Antibody variants against a CarD-like/TRCF domain protein

A tryptophan is the only aromatic residue in the site this antibody addresses on a CarD-like/TRCF domain protein from Actinomycetes. The rest is a largely helical surface, rich in acidic side chains, with a short loop at one side.

Target sequence: MAQGDLTVRVPAENAEYVGVRDVVGQEGLDKVFQVLRAPHTEEPTNWSRRYKANLEKLASGDVNKVAEVVRDLWRRDQERGLSAGEKRMLAKARQILVGELALAESTDDAKAETILDEVLAAAS

Starting antibody Fv: VH: QVQLVQSGAEVKKPGASVKVSCKAFGYTFTHSPIHWVRQAPGQGLEWVGWISPYNGGTRYAQKFQGRVTMTRDTSISTAYMELSRLRSDDTAVYYCARYIMLIEGRSSSWGQGTMVTVSS VL: DIQMTQSPSSVSASVGDRVTIACQASQYINNHLNWYQQRPGKAPQLLIYAANKLKSGVPSRFSGSGSGTDFTLTINSLQPEDFATYYCQQDRTSPDTFGGGTKLEIK

Predicted starting complex, target first:
Amino acid sequence: MAQGDLTVRVPAENAEYVGVRDVVGQEGLDKVFQVLRAPHTEEPTNWSRRYKANLEKLASGDVNKVAEVVRDLWRRDQERGLSAGEKRMLAKARQILVGELALAESTDDAKAETILDEVLAAAS
Amino acid sequence: QVQLVQSGAEVKKPGASVKVSCKAFGYTFTHSPIHWVRQAPGQGLEWVGWISPYNGGTRYAQKFQGRVTMTRDTSISTAYMELSRLRSDDTAVYYCARYIMLIEGRSSSWGQGTMVTVSS
Amino acid sequence: DIQMTQSPSSVSASVGDRVTIACQASQYINNHLNWYQQRPGKAPQLLIYAANKLKSGVPSRFSGSGSGTDFTLTINSLQPEDFATYYCQQDRTSPDTFGGGTKLEIK
């Protein structure tokens, strides 16, 4: 399982504070939002395969794959609810994505979490 | 429609506590933070803190740290602000507010305010 | 904490006038700046967010400009309903501090 601390957080009090670590640029941020908004067409029907697929996405180190996990589990939760394992996975995936959004938006985790939730709600 | 409805006015003595409620209607309560902002008579707006209804996380302005507690009850879509060890300079209207940050459709919704008067 | 300094604290103007209100942040806040209008006895209402974006339903005579630390609210051709108090607020980092307010009075 991917570690929840895949993102190094640095206080971004100055927009010119670039180069401490690679931050998702504007193009990358636009892509993440595109993934979060995209209609999802297919998931594995078997719970165990679906869960394993999501674990692999979180382990990938790819923020867009993390966004897919957040989107898909969030939508499933709205529609039918999540298992305890899936709730923990969603919480971890959200934590990762929120950290990346906070850095990209030059803001804090609370603000980034609000943006994430609003994007997810607007897409549904 | 989005609506925030606050509890009624309170009169308190110095040293007491007050707990103001803010009930949300017309949106999914857990998807947006609730901010608390106060305004003393004739004065400007002062941010007190916020709470995430999703996970209960809070942030408080330093001046209120140790005296304010924000909580929520997701089963009834209600946020609470409790301020303890009240002083006369805590006399103010206390607002709860929901703020939408998405560029498309950005908005804010404010409760009607709760007057808290602290007098001996 | 980020301090928000508004100027002037009050301004007298007539219907039809153009008014500008300044707001300065003590630290860089990119475009994370909101403007609110508060009429007497009412809760504040959002006018402008992200420094220059007009909230839906707000008349086009209101505009915002600036980025970084220096921001301006402009009201063109004042109407009677515009006489109110205006607040800037940064929302980049908690605490979401407000400016001291600018009271716009009828001359």
């Amino acid at each position: 399982m991917a570690q929840g601390d895949l993102t190094v957080r640095v206080p971004a009090e100055n927009a010119e504070y670039v180069g401490v670590r690679d931050v998702v640029g504007q193009e990358g941020l636009d892509k993440v939002f595109q993934v979060l908004r995209a209609p999802h067409t297919e998931e594995p029907t078997n719970w165990s395969r679906r869960y394993k697929a999501n674990l692999e996405k979180l382990a990938s180190g790819d923020v867009n794959k993390v966004a897919e996990v957040v989107r898909d589990l969030w939508r499933r939760d709205q529609e039918r609810g999540l298992s305890a394992g899936e709730k923990r996975m969603l919480a971890k995936a959200r934590q990762i994505l929120v950290g990346e959004l906070a850095l990209a938006e030059s803001t804090d985790d609370a603000k980034a979490e609000t943006i994430l939730d609003e994007v997810l709600a607007a897409a549904s | 429609q989005v609506q925030l409805v606050q509890s009624g006015a309170e009169v308190k003595k110095p040293g007491a506590s007050v707990k103001v409620s803010c009930k949300a209607f017309g949106y999914t309560f857990t998807h947006s933070p609730i901010h608390w902002v106060r305004q003393a008579p004739g004065q400007g707006l002062e941010w007190v803190g916020w709470i995430s209804p999703y996970n209960g996380g809070t942030r408080y302005a330093q001046k209120f740290q140790g005296r304010v507690t924000m909580t929520r009850d997701t089963s009834i879509s209600t946020a609470y602000m409790e301020l303890s060890r009240l002083r006369s300079d805590d006399t103010a209207v206390y607002y709860c507010a929901r703020y939408i940050m998405l560029i498309e459709g950005r908005s804010s919704s404010w409760g009607q305010g709760t007057m808290v008067t602290v007098s001996s | 904490d980020i301090q928000m300094t508004q100027s002037p604290s009050s301004v007298s103007a007539s219907v039809g006038d153009r008014v500008t209100i300044a707001c300065q942040a003590s630290q860089y806040i990119n475009n994370h700046l909101n403007w609110y209008q508060q009429r007497p006895g009412k809760a504040p209402q959002l006018l402008i967010y992200a420094a220059n974006k007009l909230k839906s339903g707000v008349p086009s005579r209101f505009s915002g400009s600036g980025s970084g630390t220096d921001f301006t609210l402009t009201i063109n051709s004042l109407q009677p309903e515009d006489f109110a108090t205006y607040y800037c607020q940064q929302d980049r980092t908690s605490p979401d501090t407000f400016g001291g307010g600018t009271k716009l009075e009828i001359k």

Antibody residues are marked HC (heavy chain) or LC (light chain) and numbered sequentially along each chain; unmarked residues belong to the target. Nothing here is measured in a laboratory: both the structures and the effects of mutations are computed.

In the starting model, CDR-H3 lies against the target's last helix, where the backbones of HC Met101 and HC Leu102 hydrogen-bond to Glu118. HC Pro33 and HC Trp50 rest on the same helix, while HC His31 meets Trp74 and HC Tyr54 meets Arg94. CDR-L3 follows the loop from Ser106 to Asp108, and LC Asp96 forms a salt bridge with Lys111. This design is the first running best.

Trial 1. HC Y99N is predicted to bind more weakly than the start and is dropped. HC Tyr99, in CDR-H3, only grazes Thr114 and Glu118, and the variant cannot be placed reliably on the target. Such light contact does not explain the loss, though the ring may support the loop in a way a small amide cannot.

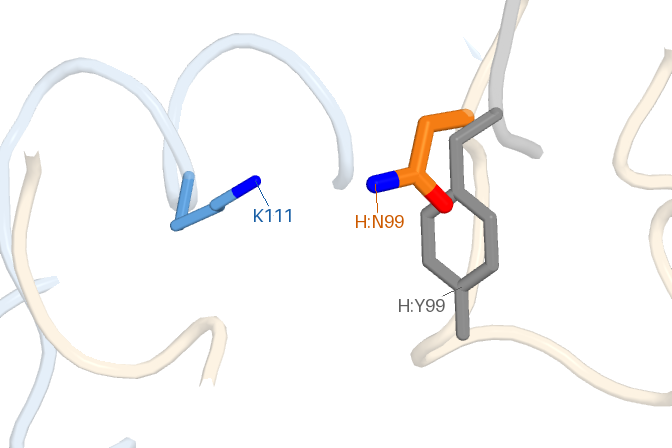
HC Y99N is shown near Lys111, with the old side chain gray, the new one orange and the target's residues blue. In every panel, a dashed line is a polar contact in that particular model; only those that persist from model to model count as bonds in the text.

Trial 2. HC M101H is predicted to be harmful, so the start stands. HC Met101 lies across Lys111, Thr114 and Ile115 while its backbone bonds to Glu118. The histidine variant has no dependable pose, but a flexible, nonpolar chain plausibly follows this helical surface better than a rigid, polar ring.

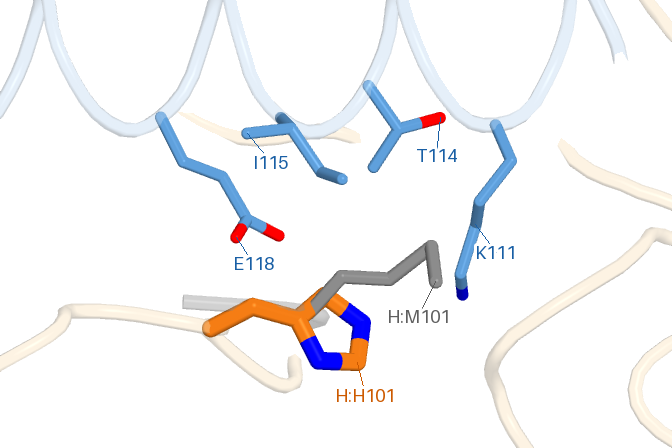
HC M101H is shown with Lys111, Thr114, Ile115 and Glu118.

Trial 3. With HC Y54T, LC D91Q and LC D96P together, the antibody is less likely to bind, by the model, and none is kept. Beforehand, HC Tyr54 leans on Arg94, LC Asp91 brushes Lys111, and LC Asp96 pairs with that lysine's charge. The mutations remove an aromatic ring and both of these acids. Any could matter, but the new pose is uncertain and their effects cannot be separated.

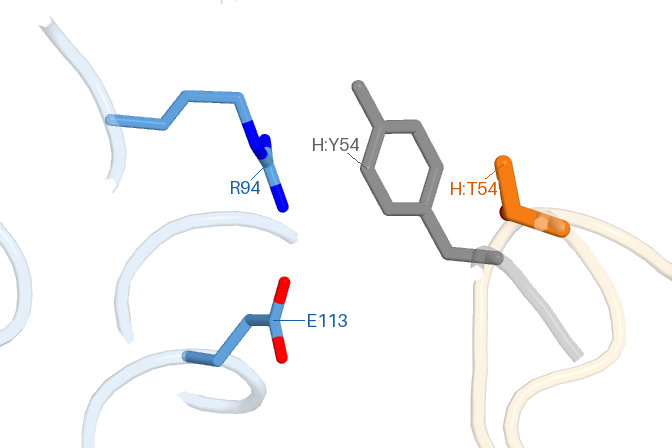
HC Y54T is shown with Arg94 and Glu113, the variant laid onto the earlier design's pose.

Trial 4. HC G105L is predicted to bind much more tightly and becomes the running best. The CDR-H3 glycine has no steady partner, and the leucine only just reaches Ala122. The larger changes appear in CDR-H2: HC Trp50 gains a hydrogen bond to Thr114, HC Tyr54 gains one to Asp77, and HC Arg59 settles against Asp108. Replacing a flexible glycine may steady CDR-H3 and so seat the whole antibody better.

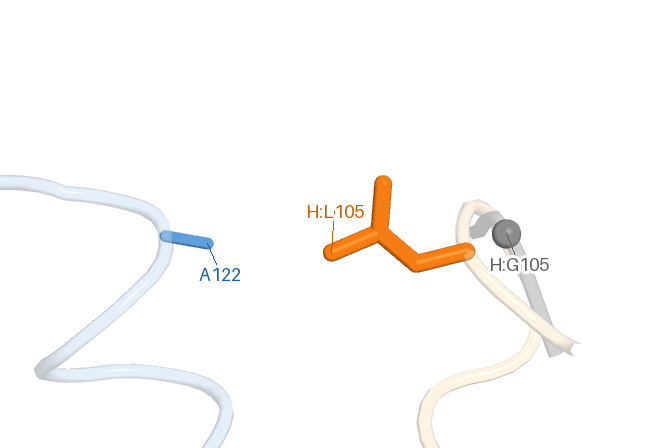
HC G105L is shown beside Ala122.

Trial 5. HC Y54Q is predicted to bind more weakly than the new running best and is set aside. The tyrosine packs against Trp74 and Arg94 and hydrogen-bonds to Asp77, whereas glutamine merely skims Trp74 and Asp117. HC His31 also loses its packing on Trp74, and the bonds from HC Trp50 to Thr114 and from the LC Asp91 backbone to Lys111 disappear. The position seems to need a broad ring as well as a polar tip.

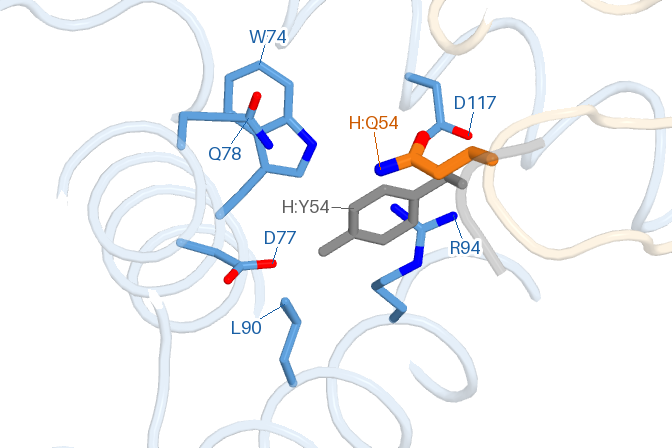
HC Y54Q is shown among Trp74, Asp77, Gln78, Leu90, Arg94 and Asp117.

Trial 6. LC R92N, in CDR-L3, is predicted to be harmful, and the arginine stays. Both residues bond to Thr107 through the backbone, so the local contact does not explain the difference. Elsewhere, HC Trp50 loses its bond to Thr114, HC Arg59 its packing on Asp108, and LC Asp91 its backbone bond to Lys111, which suggests a shift in how the antibody sits.

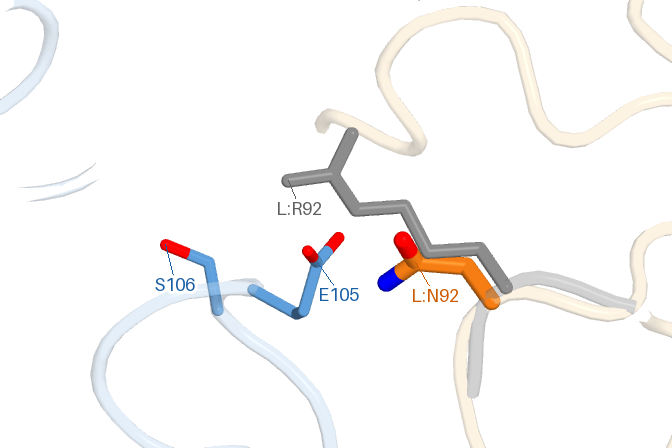
LC R92N is shown near Glu105 and Ser106.

Trial 7. Combining HC L102D, LC N30Y and LC T93S makes the antibody far less likely to bind, by the model, and the set is discarded. HC Leu102 packs against Glu118 and Val119, whereas LC Asn30 has no steady contact and LC Thr93 only light ones. No trustworthy pose emerges for the variant. Aspartate would remove nonpolar surface and set a negative charge beside Glu118, a plausible cause that this trial does not isolate.

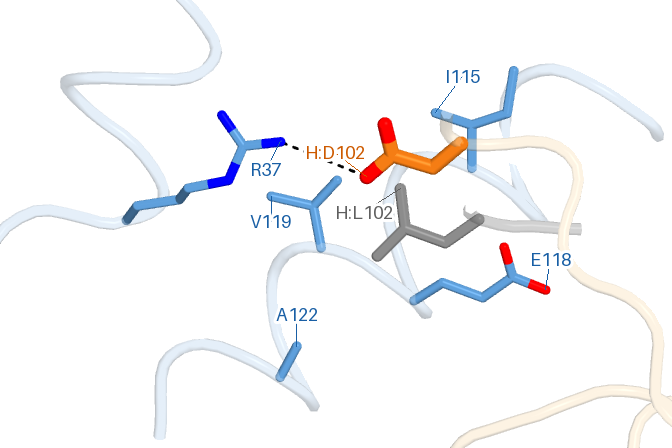
HC L102D is shown with Arg37, Ile115, Glu118, Val119 and Ala122.

Trial 8. HC N55S is predicted to be helpful and joins HC G105L in the running best. Serine keeps the asparagine's hydrogen bond to Glu113. Around it, HC Ser52 now bonds to the same glutamate, HC Trp50 packs against it, and HC Tyr54 packs against Asp77, although a salt bridge from HC Glu104 to Arg37 is lost. The shorter side chain probably lets CDR-H2 close more snugly around Glu113.

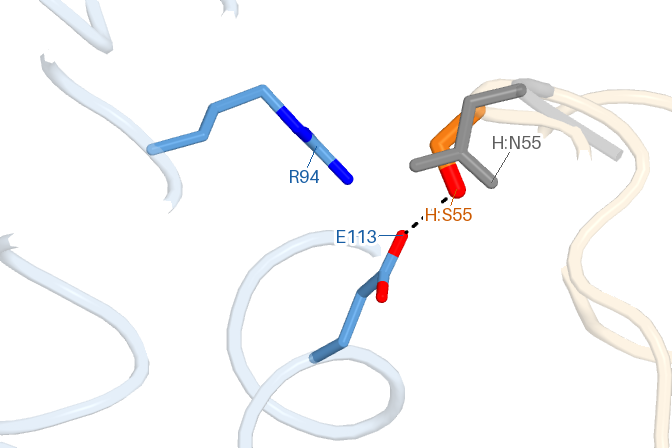
HC N55S is shown with Arg94 and Glu113.

Trial 9. A variant carrying HC S55N, HC I100V and LC R92K is predicted to bind much more weakly and is not retained. The asparagine still bonds to Glu113, but the CDR-H2 contacts gained in trial 8 vanish. Other contacts appear: HC Val100 packs against Glu118, LC Lys92 bonds to the backbone of Glu105 and Ser106, and HC Glu104 regains Arg37. Trial 8 suggests that losing the serine accounts for part of the decline; the share of the other mutations is unknown.

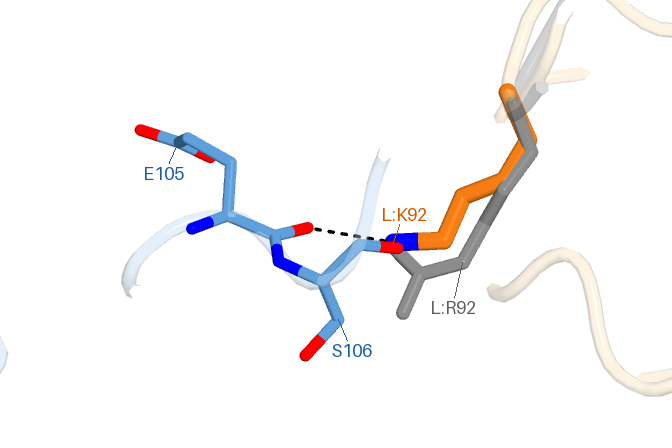
LC R92K is shown near Glu105 and Ser106.

Trial 10. HC S55R is predicted to be very harmful, so the serine remains. Arginine reaches Ala91 and Arg94 but gives up the hydrogen bond to Glu113, as does HC Ser52. Its positive charge also lies close to that of Arg94. Repulsion and lost hydrogen bonds likely outweigh both the new packing and the returning salt bridge from HC Glu104 to Arg37.

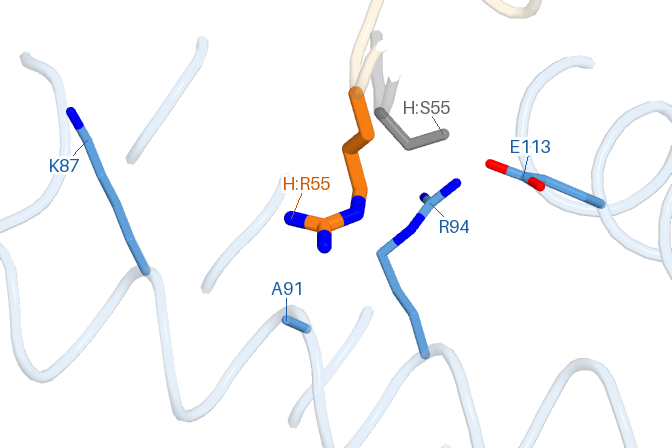
HC S55R is shown with Lys87, Ala91, Arg94 and Glu113.

Trial 11. HC P33L, in CDR-H1, is predicted to bind far more weakly and is dropped. Leucine rests on Thr114 just as proline does, but HC His31 loses its packing on Trp74 and its hydrogen bond to Gln78, and HC Trp50 no longer packs against Glu113. Contacts gained at Arg37 and Ser106 do not compensate. The compact, rigid proline may hold its neighbours in position.

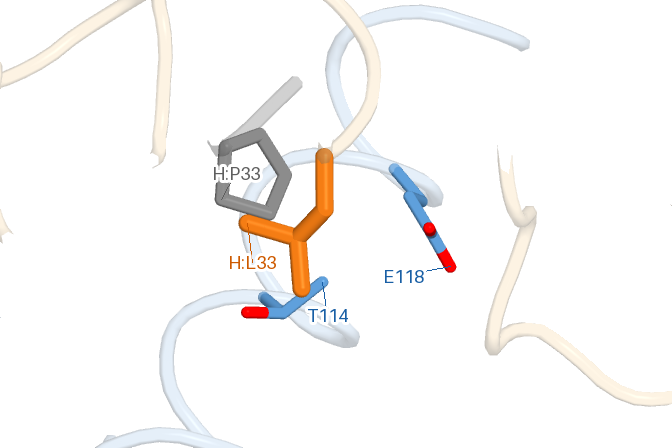
HC P33L is shown with Thr114 and Glu118.

Trial 12. HC H35Q leaves the antibody less likely to bind, by the model, and the running best is unchanged. Neither residue at this CDR-H1 position touches the target steadily, so the contacts offer no explanation. The histidine may help support the binding loops from beneath.

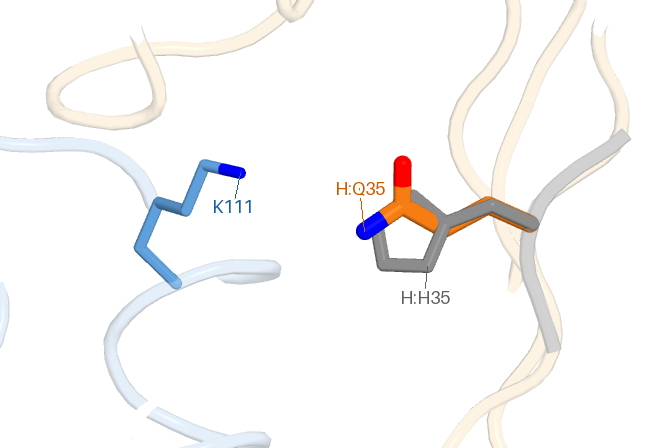
HC H35Q is shown near Lys111.

Trial 13. HC P53G, HC I100V and LC T93N are together predicted to be helpful, and all enter the running best. HC position 53 has no steady contact before or after, and HC position 100 only brushes Glu118 in both forms. LC Asn93 hydrogen-bonds to Thr107 where the threonine simply packed, while HC Tyr54 loses its packing on Asp77. The new bond suits this polar loop, but no single mutation can be credited.

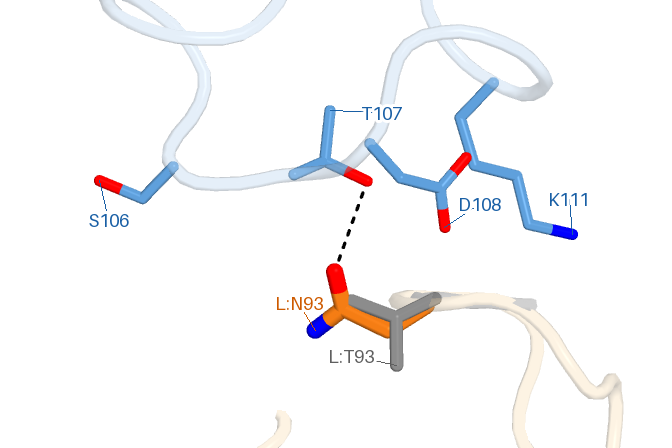
LC T93N is shown with Ser106, Thr107, Asp108 and Lys111.

Trial 14. HC L105F is predicted to be harmless but no real improvement, so the leucine is kept. Phenylalanine packs against Ala122, which leucine scarcely reaches. This fits the inference that the benefit at this position comes more from replacing glycine than from covering Ala122.

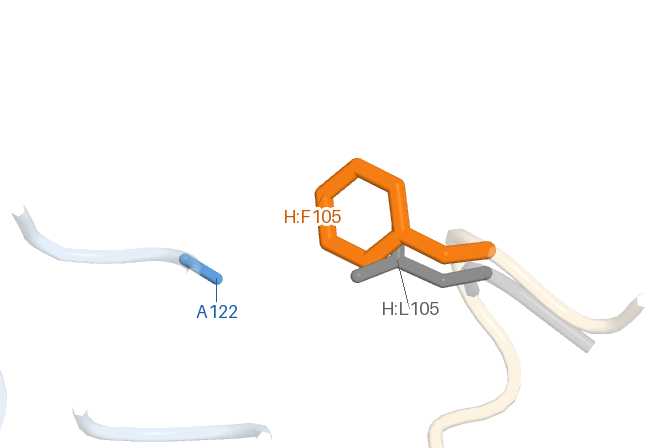
HC L105F is shown beside Ala122.

The best design overall is that of trial 13, which carries HC P53G, HC N55S, HC I100V, HC G105L and LC T93N. It is predicted to bind much more tightly than the start, and its interface is modelled with confidence.

Final antibody Fv: VH: QVQLVQSGAEVKKPGASVKVSCKAFGYTFTHSPIHWVRQAPGQGLEWVGWISGYSGGTRYAQKFQGRVTMTRDTSISTAYMELSRLRSDDTAVYYCARYVMLIELRSSSWGQGTMVTVSS VL: DIQMTQSPSSVSASVGDRVTIACQASQYINNHLNWYQQRPGKAPQLLIYAANKLKSGVPSRFSGSGSGTDFTLTINSLQPEDFATYYCQQDRNSPDTFGGGTKLEIK

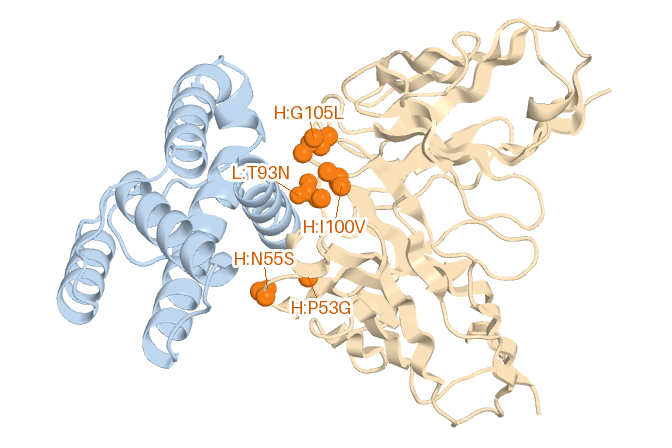
The whole final complex is shown with the target pale blue, the antibody pale orange and the side chains that differ from the start as orange spheres.

Against the target's last helix, the predictions favor nonpolar side chains combined with hydrogen bonds. HC Met101 and HC Leu102 supply packing while their backbones hold Glu118, and HC Pro33 and HC Trp50 meet Thr114. Near Trp74, Leu90 and Arg94, they favor the ring of HC Tyr54, which also bonds to Asp77, with HC His31 alongside. Glu113 is best served by small hydroxyl residues, HC Ser52 and HC Ser55. The target's loop takes hydrogen bonds from LC Arg92, LC Asn93 and LC Ser94, while LC Asp96 and HC Arg59 offer opposite charges to Lys111 and Asp109, respectively.

Residues with little direct contact also count: the predictions favor leucine or phenylalanine over glycine at HC position 105, and keeping HC Tyr99 and HC His35. They disfavor arginine at HC position 55 beside Arg94, leucine in place of HC Pro33, glutamine for HC Tyr54, histidine for HC Met101, asparagine for LC Arg92 and, less certainly, an acid beside Glu118.